Substitutions in a minibinder directed at a translation elongation factor

The starting design was an 85-residue minibinder that laid its first strand and third helix against a translation elongation factor from Microbacteriaceae, possibly a single domain of that protein. All structures and binding outcomes described here were computed, and none was measured in an assay.

Target sequence: MLALTPASVRSSFVNVSTRERNALVVPTDLAANDWDRLDYFGWRDPKAPLLGFVVAEIDGTPVGLQLRQAEQPTRSRPQCSWCADVTLPNDVVFFSARRAGKAGRAGNTVGTLLCANFECSRNVRRLDPPAYLGHDAAAARDRRIEALRTRLDSFFRDVRDGA

Starting design: QPLYFTYKRLNPEESLKQLTEMARQQGLDVSYDEVRSILKSLGGDEEAFKRFFEQMFEYVMSDGPPMDYSDFVEDMRELARERKR

Folding the sequences together gives this model.
Amino acid sequence: MLALTPASVRSSFVNVSTRERNALVVPTDLAANDWDRLDYFGWRDPKAPLLGFVVAEIDGTPVGLQLRQAEQPTRSRPQCSWCADVTLPNDVVFFSARRAGKAGRAGNTVGTLLCANFECSRNVRRLDPPAYLGHDAAAARDRRIEALRTRLDSFFRDVRDGA
Amino acid sequence: QPLYFTYKRLNPEESLKQLTEMARQQGLDVSYDEVRSILKSLGGDEEAFKRFFEQMFEYVMSDGPPMDYSDFVEDMRELARERKR
């Protein structure tokens, strides 16, 4: 994705109040990130660990979502809804996003299971050993990346535009 | 197809229909009438509703050893009991 600036990050959020937008802590040193290897950029609030933030490029424009992690983990190890086709060594937790606009003010949310520290872009880009003779690991990786982008795009659009 | 669910605060039965359909698409035999009865037993408690939908979504989307449907239903009924004073 294209590199983000602090101003573009803060202005990108679609499911926050003016107060929440102004209180948002943007990570420092955004220029140091490997943006070409990120399909989205995620972080946690330094003071409120259940509060998460994700920014993705939707139709060439940054779109940010505020997320809240469920307080109690479940018993099973769920699969991440975005990078689902990989064996995950990392934790997966339930996140919900308030809908943008009137629907969000009415209390409507969108919920899903995501990598706890937003590892999806790294997970889908790891090269596995060939599973059989003639297996194309680079093509398999590219399919995982495309699937990740399709799934996160669908979620971002639904939170922004859905009822 | 979608790998997320919509919580509709003023119409939680619509959210329940979505999750039940997702369960059916995953090959899980979920009784809508049974899970609706459990949802109604939560008495409009929004935190209990959120917990219900979180646990149902995890059940529907789980890739681990399958929880038997009867065990899932008992877990949901236990959630309803836990909201006591």

The binder's strand paired with a target strand through backbone hydrogen bonds from Phe5 and Tyr7 to target Gly111 and Thr109. Just before it, binder Tyr4 lay against target Val110, Ser154, Phe155 and Asp158. From the third helix, Phe57 rested on target Phe94, Thr112 and Leu113, while Arg51 and Glu58 met the target loop spanning Gln72 to Ser76. Each mutant was made from, and compared with, the best design so far, termed the working design.

(1) The binder bearing Y4F was predicted to hold the target far less well than the starting design. Binder Tyr4 had combined ring packing with hydrogen bonds to target Ser154 and Asp158. Phenylalanine keeps the ring and lacks only the hydroxyl, yet the mutant could not be placed reliably on the target. This suggested that the site needed a polar group as well as an aromatic surface.

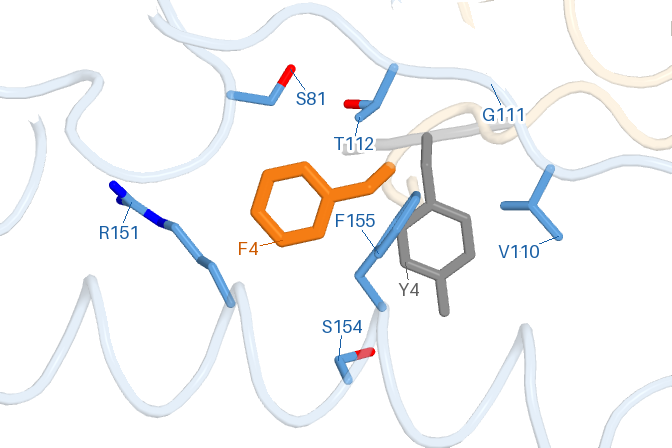
Y4F laid onto the earlier pose, with the old side chain in gray, the new one in orange and target residues, including Val110, Ser154 and Phe155, in blue. In every panel, a dashed line is a polar contact in that particular model; the discussion ignores those that don't recur across predictions.

(2) With R9L/F57W, binding was expected to fall sharply relative to the working design. Binder Arg9, in the loop after the strand, had hydrogen-bonded to the backbone of target Ala106, which a leucine side chain cannot do. Tryptophan may also have been too bulky where Phe57 had met target Phe94 and Leu113. No dependable complex emerged, and the two effects could not be separated.

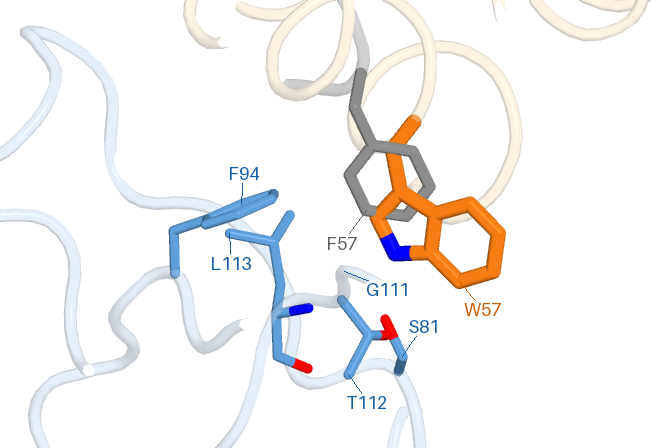
F57W superimposed on the earlier pose beside target Phe94, Thr112 and Leu113.

(3) When F5Q/F57L was assessed, the modelled binder underperformed the working design by a wide margin. Both binder phenylalanines, one on the strand and one on the third helix, had lain against target Phe94. A polar amide and a smaller aliphatic group plausibly weakened this aromatic cluster, although the mutant's placement was uncertain and neither substitution was tested alone.

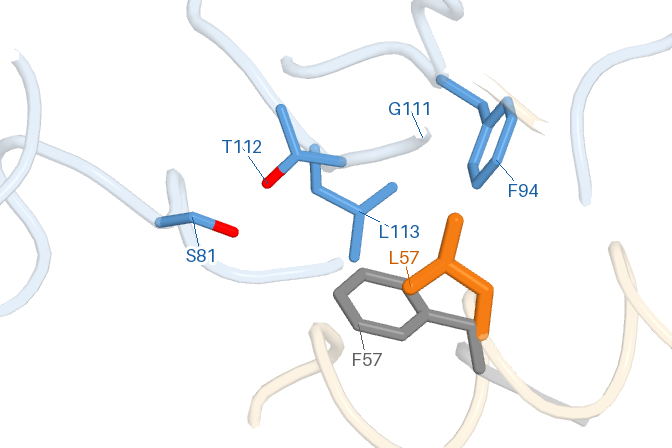
F57L laid onto the earlier pose near target Phe94, Thr112 and Leu113.

(4) In the R51K/E58K mutant, predicted recognition of the target was much poorer than in the working design. Binder Lys51 still rested on target Gln72, as the arginine had. Glu58, however, had contacted target Thr74 and hydrogen-bonded to Ser76, whereas Lys58 only grazed the surface. The lost hydrogen bonds and a positive charge near target Arg75 made position 58 the likelier cause, though this was not isolated.

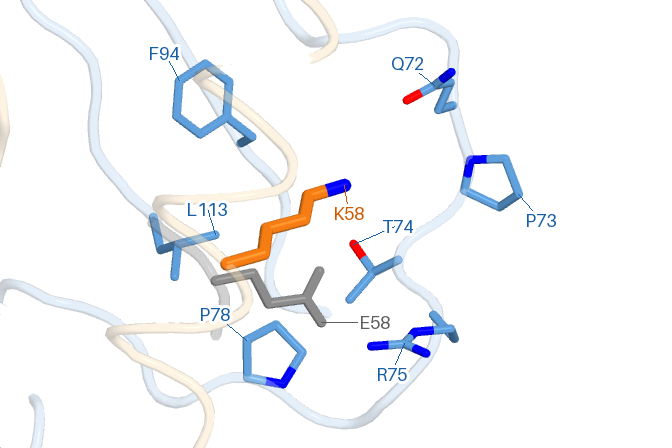
E58K with target residues including Gln72, Thr74, Arg75 and Leu113.

(5) The binder carrying Y7N/R51L was computed to adhere far more weakly than the working design. Binder Tyr7 had paired with target Thr109 through its backbone, and asparagine, which favors strands less, may have loosened that pairing. Leucine meanwhile put a nonpolar group where Arg51 had met target Gln72. Without a trustworthy bound structure, either explanation remained possible.

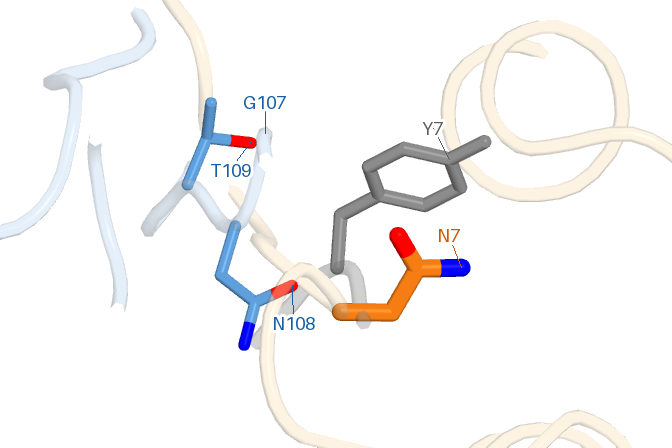
Y7N overlaid on the earlier pose alongside target Gly107, Asn108 and Thr109.

(6) Once F5S/S62P was introduced, binding was expected to decrease greatly relative to the working design. Serine removed the ring that binder Phe5 had set against target Phe94 and Gly111. Binder Ser62 had only brushed target Ser76, but proline could have distorted the end of the third helix. The mutant had no well-defined binding mode, as with the earlier pair that replaced Phe5.

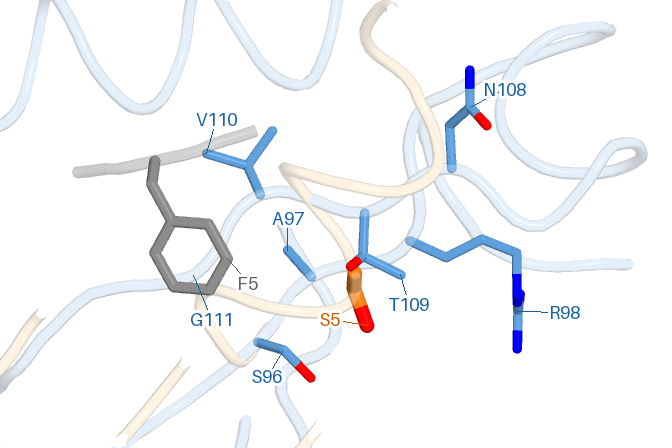
F5S laid onto the earlier pose near target Thr109, Val110 and Gly111.

(7) On assessment of D75E, the binder was predicted to perform much like the working design. Asp75, on the binder's fourth helix, had formed a salt bridge with target Arg75, and Glu75 preserved it. The pairing apparently tolerated an extra methylene group without profiting from it, and the substitution was not retained.

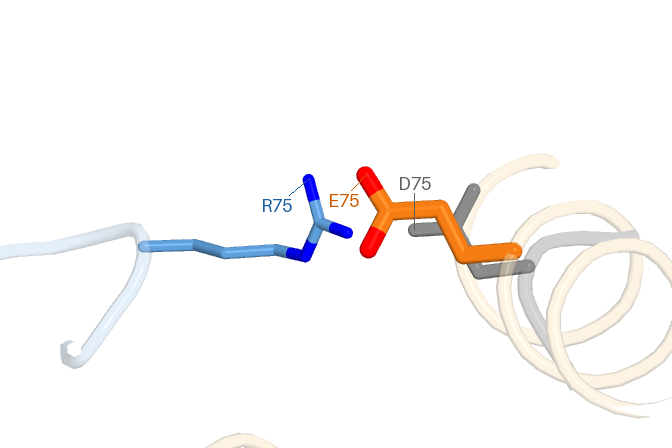
D75E in the binder, shown with target Arg75.

(8) In the K8Y mutant, computed recognition of the target was far poorer than in the working design. Binder Lys8, just beyond the strand, had made only glancing contact with target Asn108 and Ala163, and the mutant could not be positioned with any certainty. Those slight contacts did not explain so large a loss.

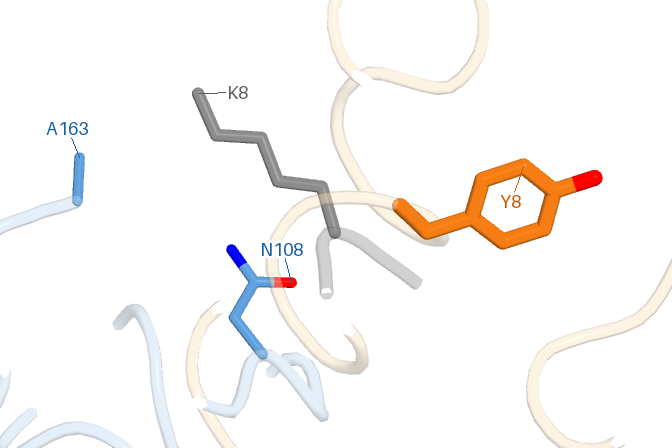
K8Y superimposed on the earlier pose with target Asn108 and Ala163.

(9) The binder bearing E54Q was predicted to hold the target better than the working design. Glu54, on the binder's third helix, had leaned against target Phe94. Gln54 kept that contact, also met target Gln72 and hydrogen-bonded to its backbone. A neutral amide can donate a hydrogen bond and is less costly to bury beside an aromatic ring than a carboxylate, either of which may explain the gain. This mutant became the working design.

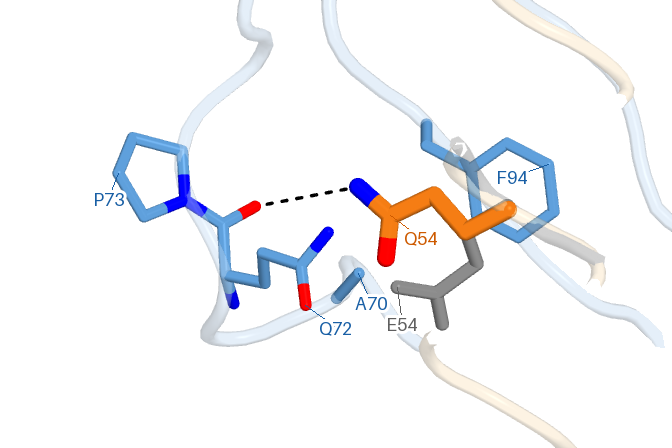
E54Q with target Ala70, Gln72, Pro73 and Phe94.

(10) With K17R/G44D added, binding was expected to drop far below that of the new working design. Neither binder Lys17, in the first helix, nor Gly44, in a loop, had been in steady contact with the target, so the contacts offered no explanation. The mutant gave no reliable complex, perhaps because the binder's fold depended on a flexible glycine in that loop.

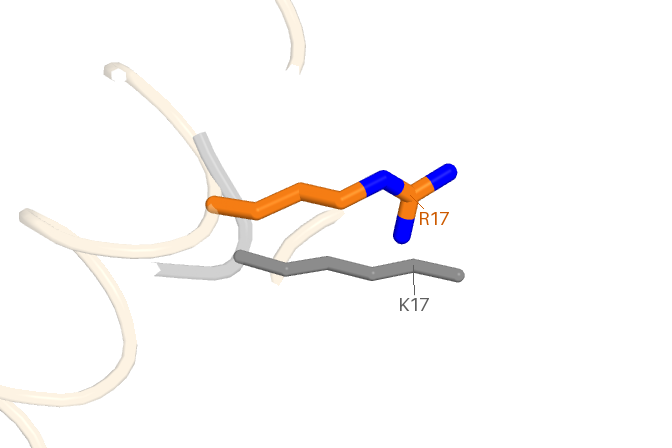
K17R laid onto the earlier pose, with no target residue close enough to be drawn.

(11) When Q55Y/P65K was assessed, the modelled binder outperformed the working design. Gln55, on the binder's third helix, had contacted target Arg75, whereas Tyr55 spanned both Arg75 and Gln72. Loop position 65 made no steady contact before or after. Elsewhere, binder Met61 gained contact with target Leu113, and binder Asp63 lost contact with target Gln79. Broader coverage of the target loop by the ring was a plausible cause, but a contribution from Lys65 could not be excluded. Both substitutions were carried forward with E54Q.

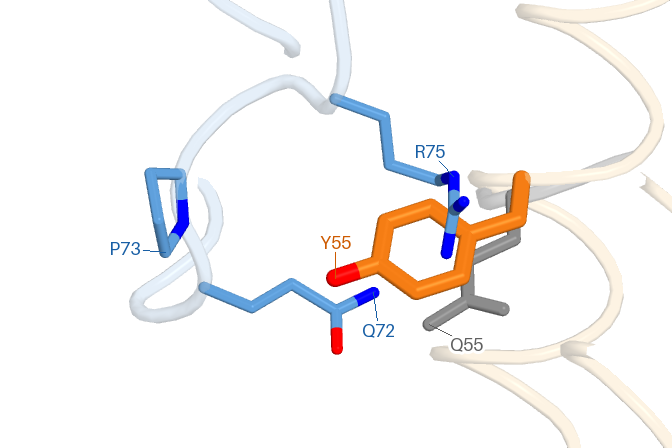
Q55Y beside target Gln72, Pro73 and Arg75.

(12) In the Y4H mutant, predicted recognition was much poorer than in the working design. Binder Tyr4 had still occupied its original site, now hydrogen-bonding to both the side chain and backbone of target Ser154. Histidine yielded no credible bound arrangement. Although it can form hydrogen bonds, it is shorter and more polar, and probably could not match tyrosine's reach or its packing against target Val110 and Phe155.

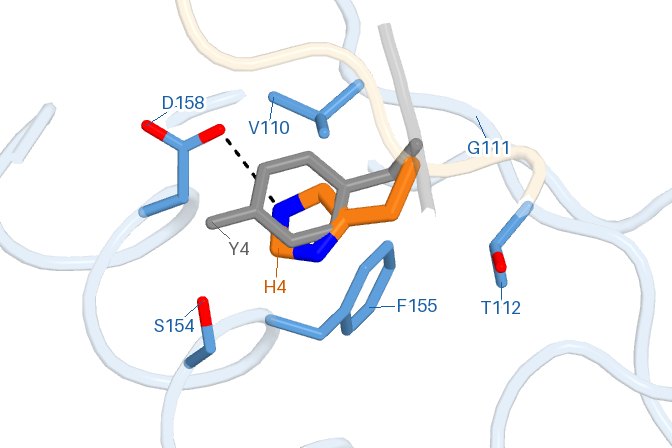
Y4H with target residues including Val110, Ser154, Phe155 and Asp158.

(13) The binder carrying Y4H/E21R was computed to adhere far less well than the working design. Glu21, on the binder's first helix, had no lasting contact with the target, and reversing its charge did not restore a dependable complex. Since Y4H alone had produced a large loss, removal of the tyrosine seemed a sufficient explanation.

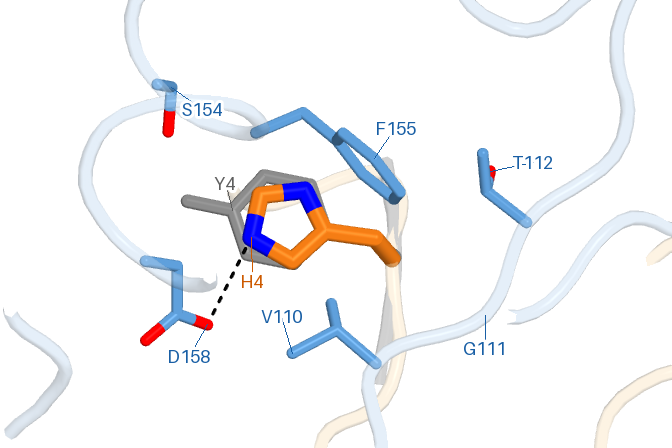
Y4H in the double mutant, near target Val110, Ser154, Phe155 and Asp158.

(14) Once Y4W/E58M was introduced, binding was expected to decrease steeply relative to the working design. Binder Trp4 kept much of the tyrosine's packing but hydrogen-bonded to target Asp158 instead of Ser154. Binder Glu58 had lain against target Thr74 and Leu113 and bonded to the backbone of Arg75, whereas Met58 merely skimmed target Ser76. The binder shifted, losing the hydrogen bond from its Leu3 backbone to target Thr112 and the contacts of its Gln54 with target Gln72. The larger ring, the missing carboxylate or both may have displaced it.

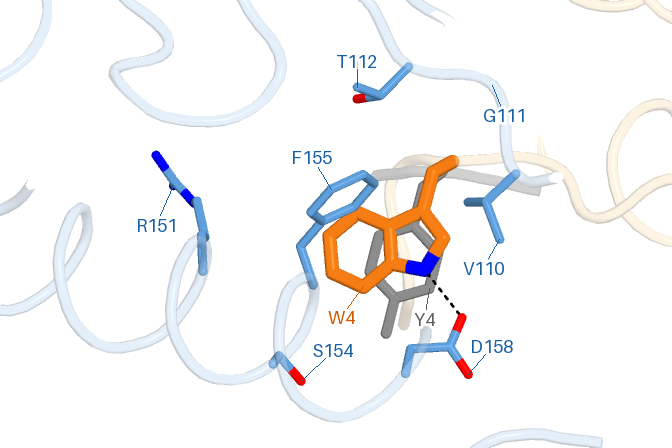
Y4W with target residues including Val110, Thr112, Ser154, Phe155 and Asp158.

(15) On assessment of R51Y/P66H, the binder was predicted to perform about as well as the working design. Binder Tyr51 stayed against target Gln72 but lacked the hydrogen bond that Arg51 had made there, and binder Gln54 also lost its hold on Gln72. In the binder loop after the third helix, His66 settled against target Ser76, which proline had scarcely reached. Gains and losses may have offset each other, and the pair was not adopted.

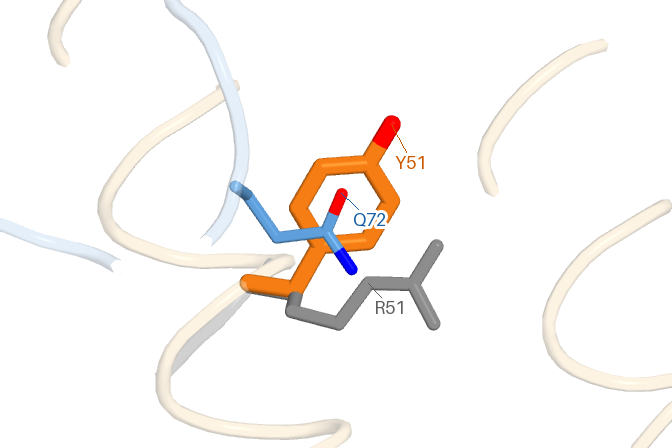
R51Y beside target Gln72.

(16) In the K8H mutant, predicted recognition roughly equalled that of the working design. Binder Lys8 had rested on target Asn108, while His8 only lightly touched target Asn108 and Ala163. The lysine therefore seemed dispensable, and the earlier loss with tyrosine may have reflected its larger ring, although that mutant had a different background. The working design was kept.

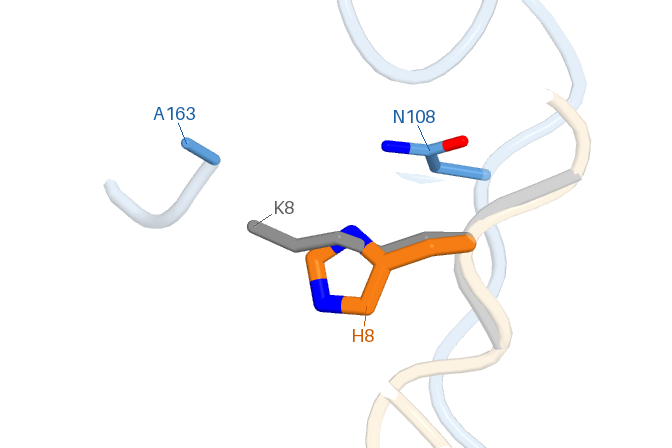
K8H with target Asn108 and Ala163.

The best design overall was E54Q/Q55Y/P65K, which had a confidently modelled interface and was predicted to bind far better than the starting design.

Final design: QPLYFTYKRLNPEESLKQLTEMARQQGLDVSYDEVRSILKSLGGDEEAFKRFFQYMFEYVMSDGKPMDYSDFVEDMRELARERKR

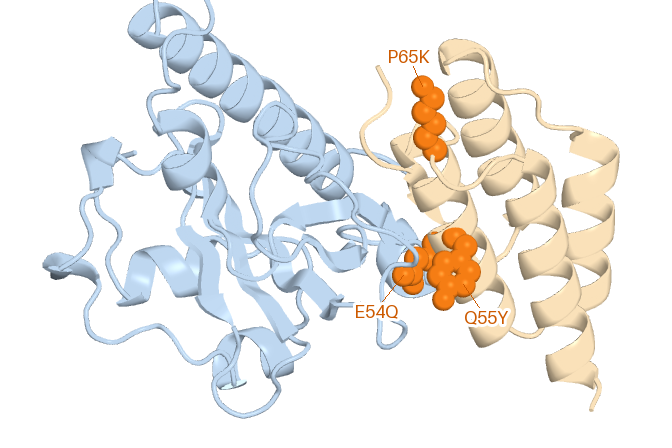
The whole final complex, with the target in pale blue, the binder in pale orange and the side chains that differ from the start as orange spheres.

Taken together, the predictions favored a binder that paired its strand with target Thr109 and Gly111 and kept tyrosine at position 4, supplying a ring for target Val110 and Phe155 and a hydroxyl for Ser154. They also favored phenylalanines at binder positions 5 and 57 against target Phe94, and glutamate at 58 against the target loop around Arg75, although these were changed only in double mutants. That loop and the adjacent Phe94 were best served by a neutral amide at binder position 54 and, probably, a tyrosine at 55. Either acidic residue sufficed at binder position 75, as did lysine or histidine at 8. The predictions argued against replacing Tyr4 or placing tyrosine at 8 and, less conclusively, against altering the two phenylalanines or removing the carboxylate at 58.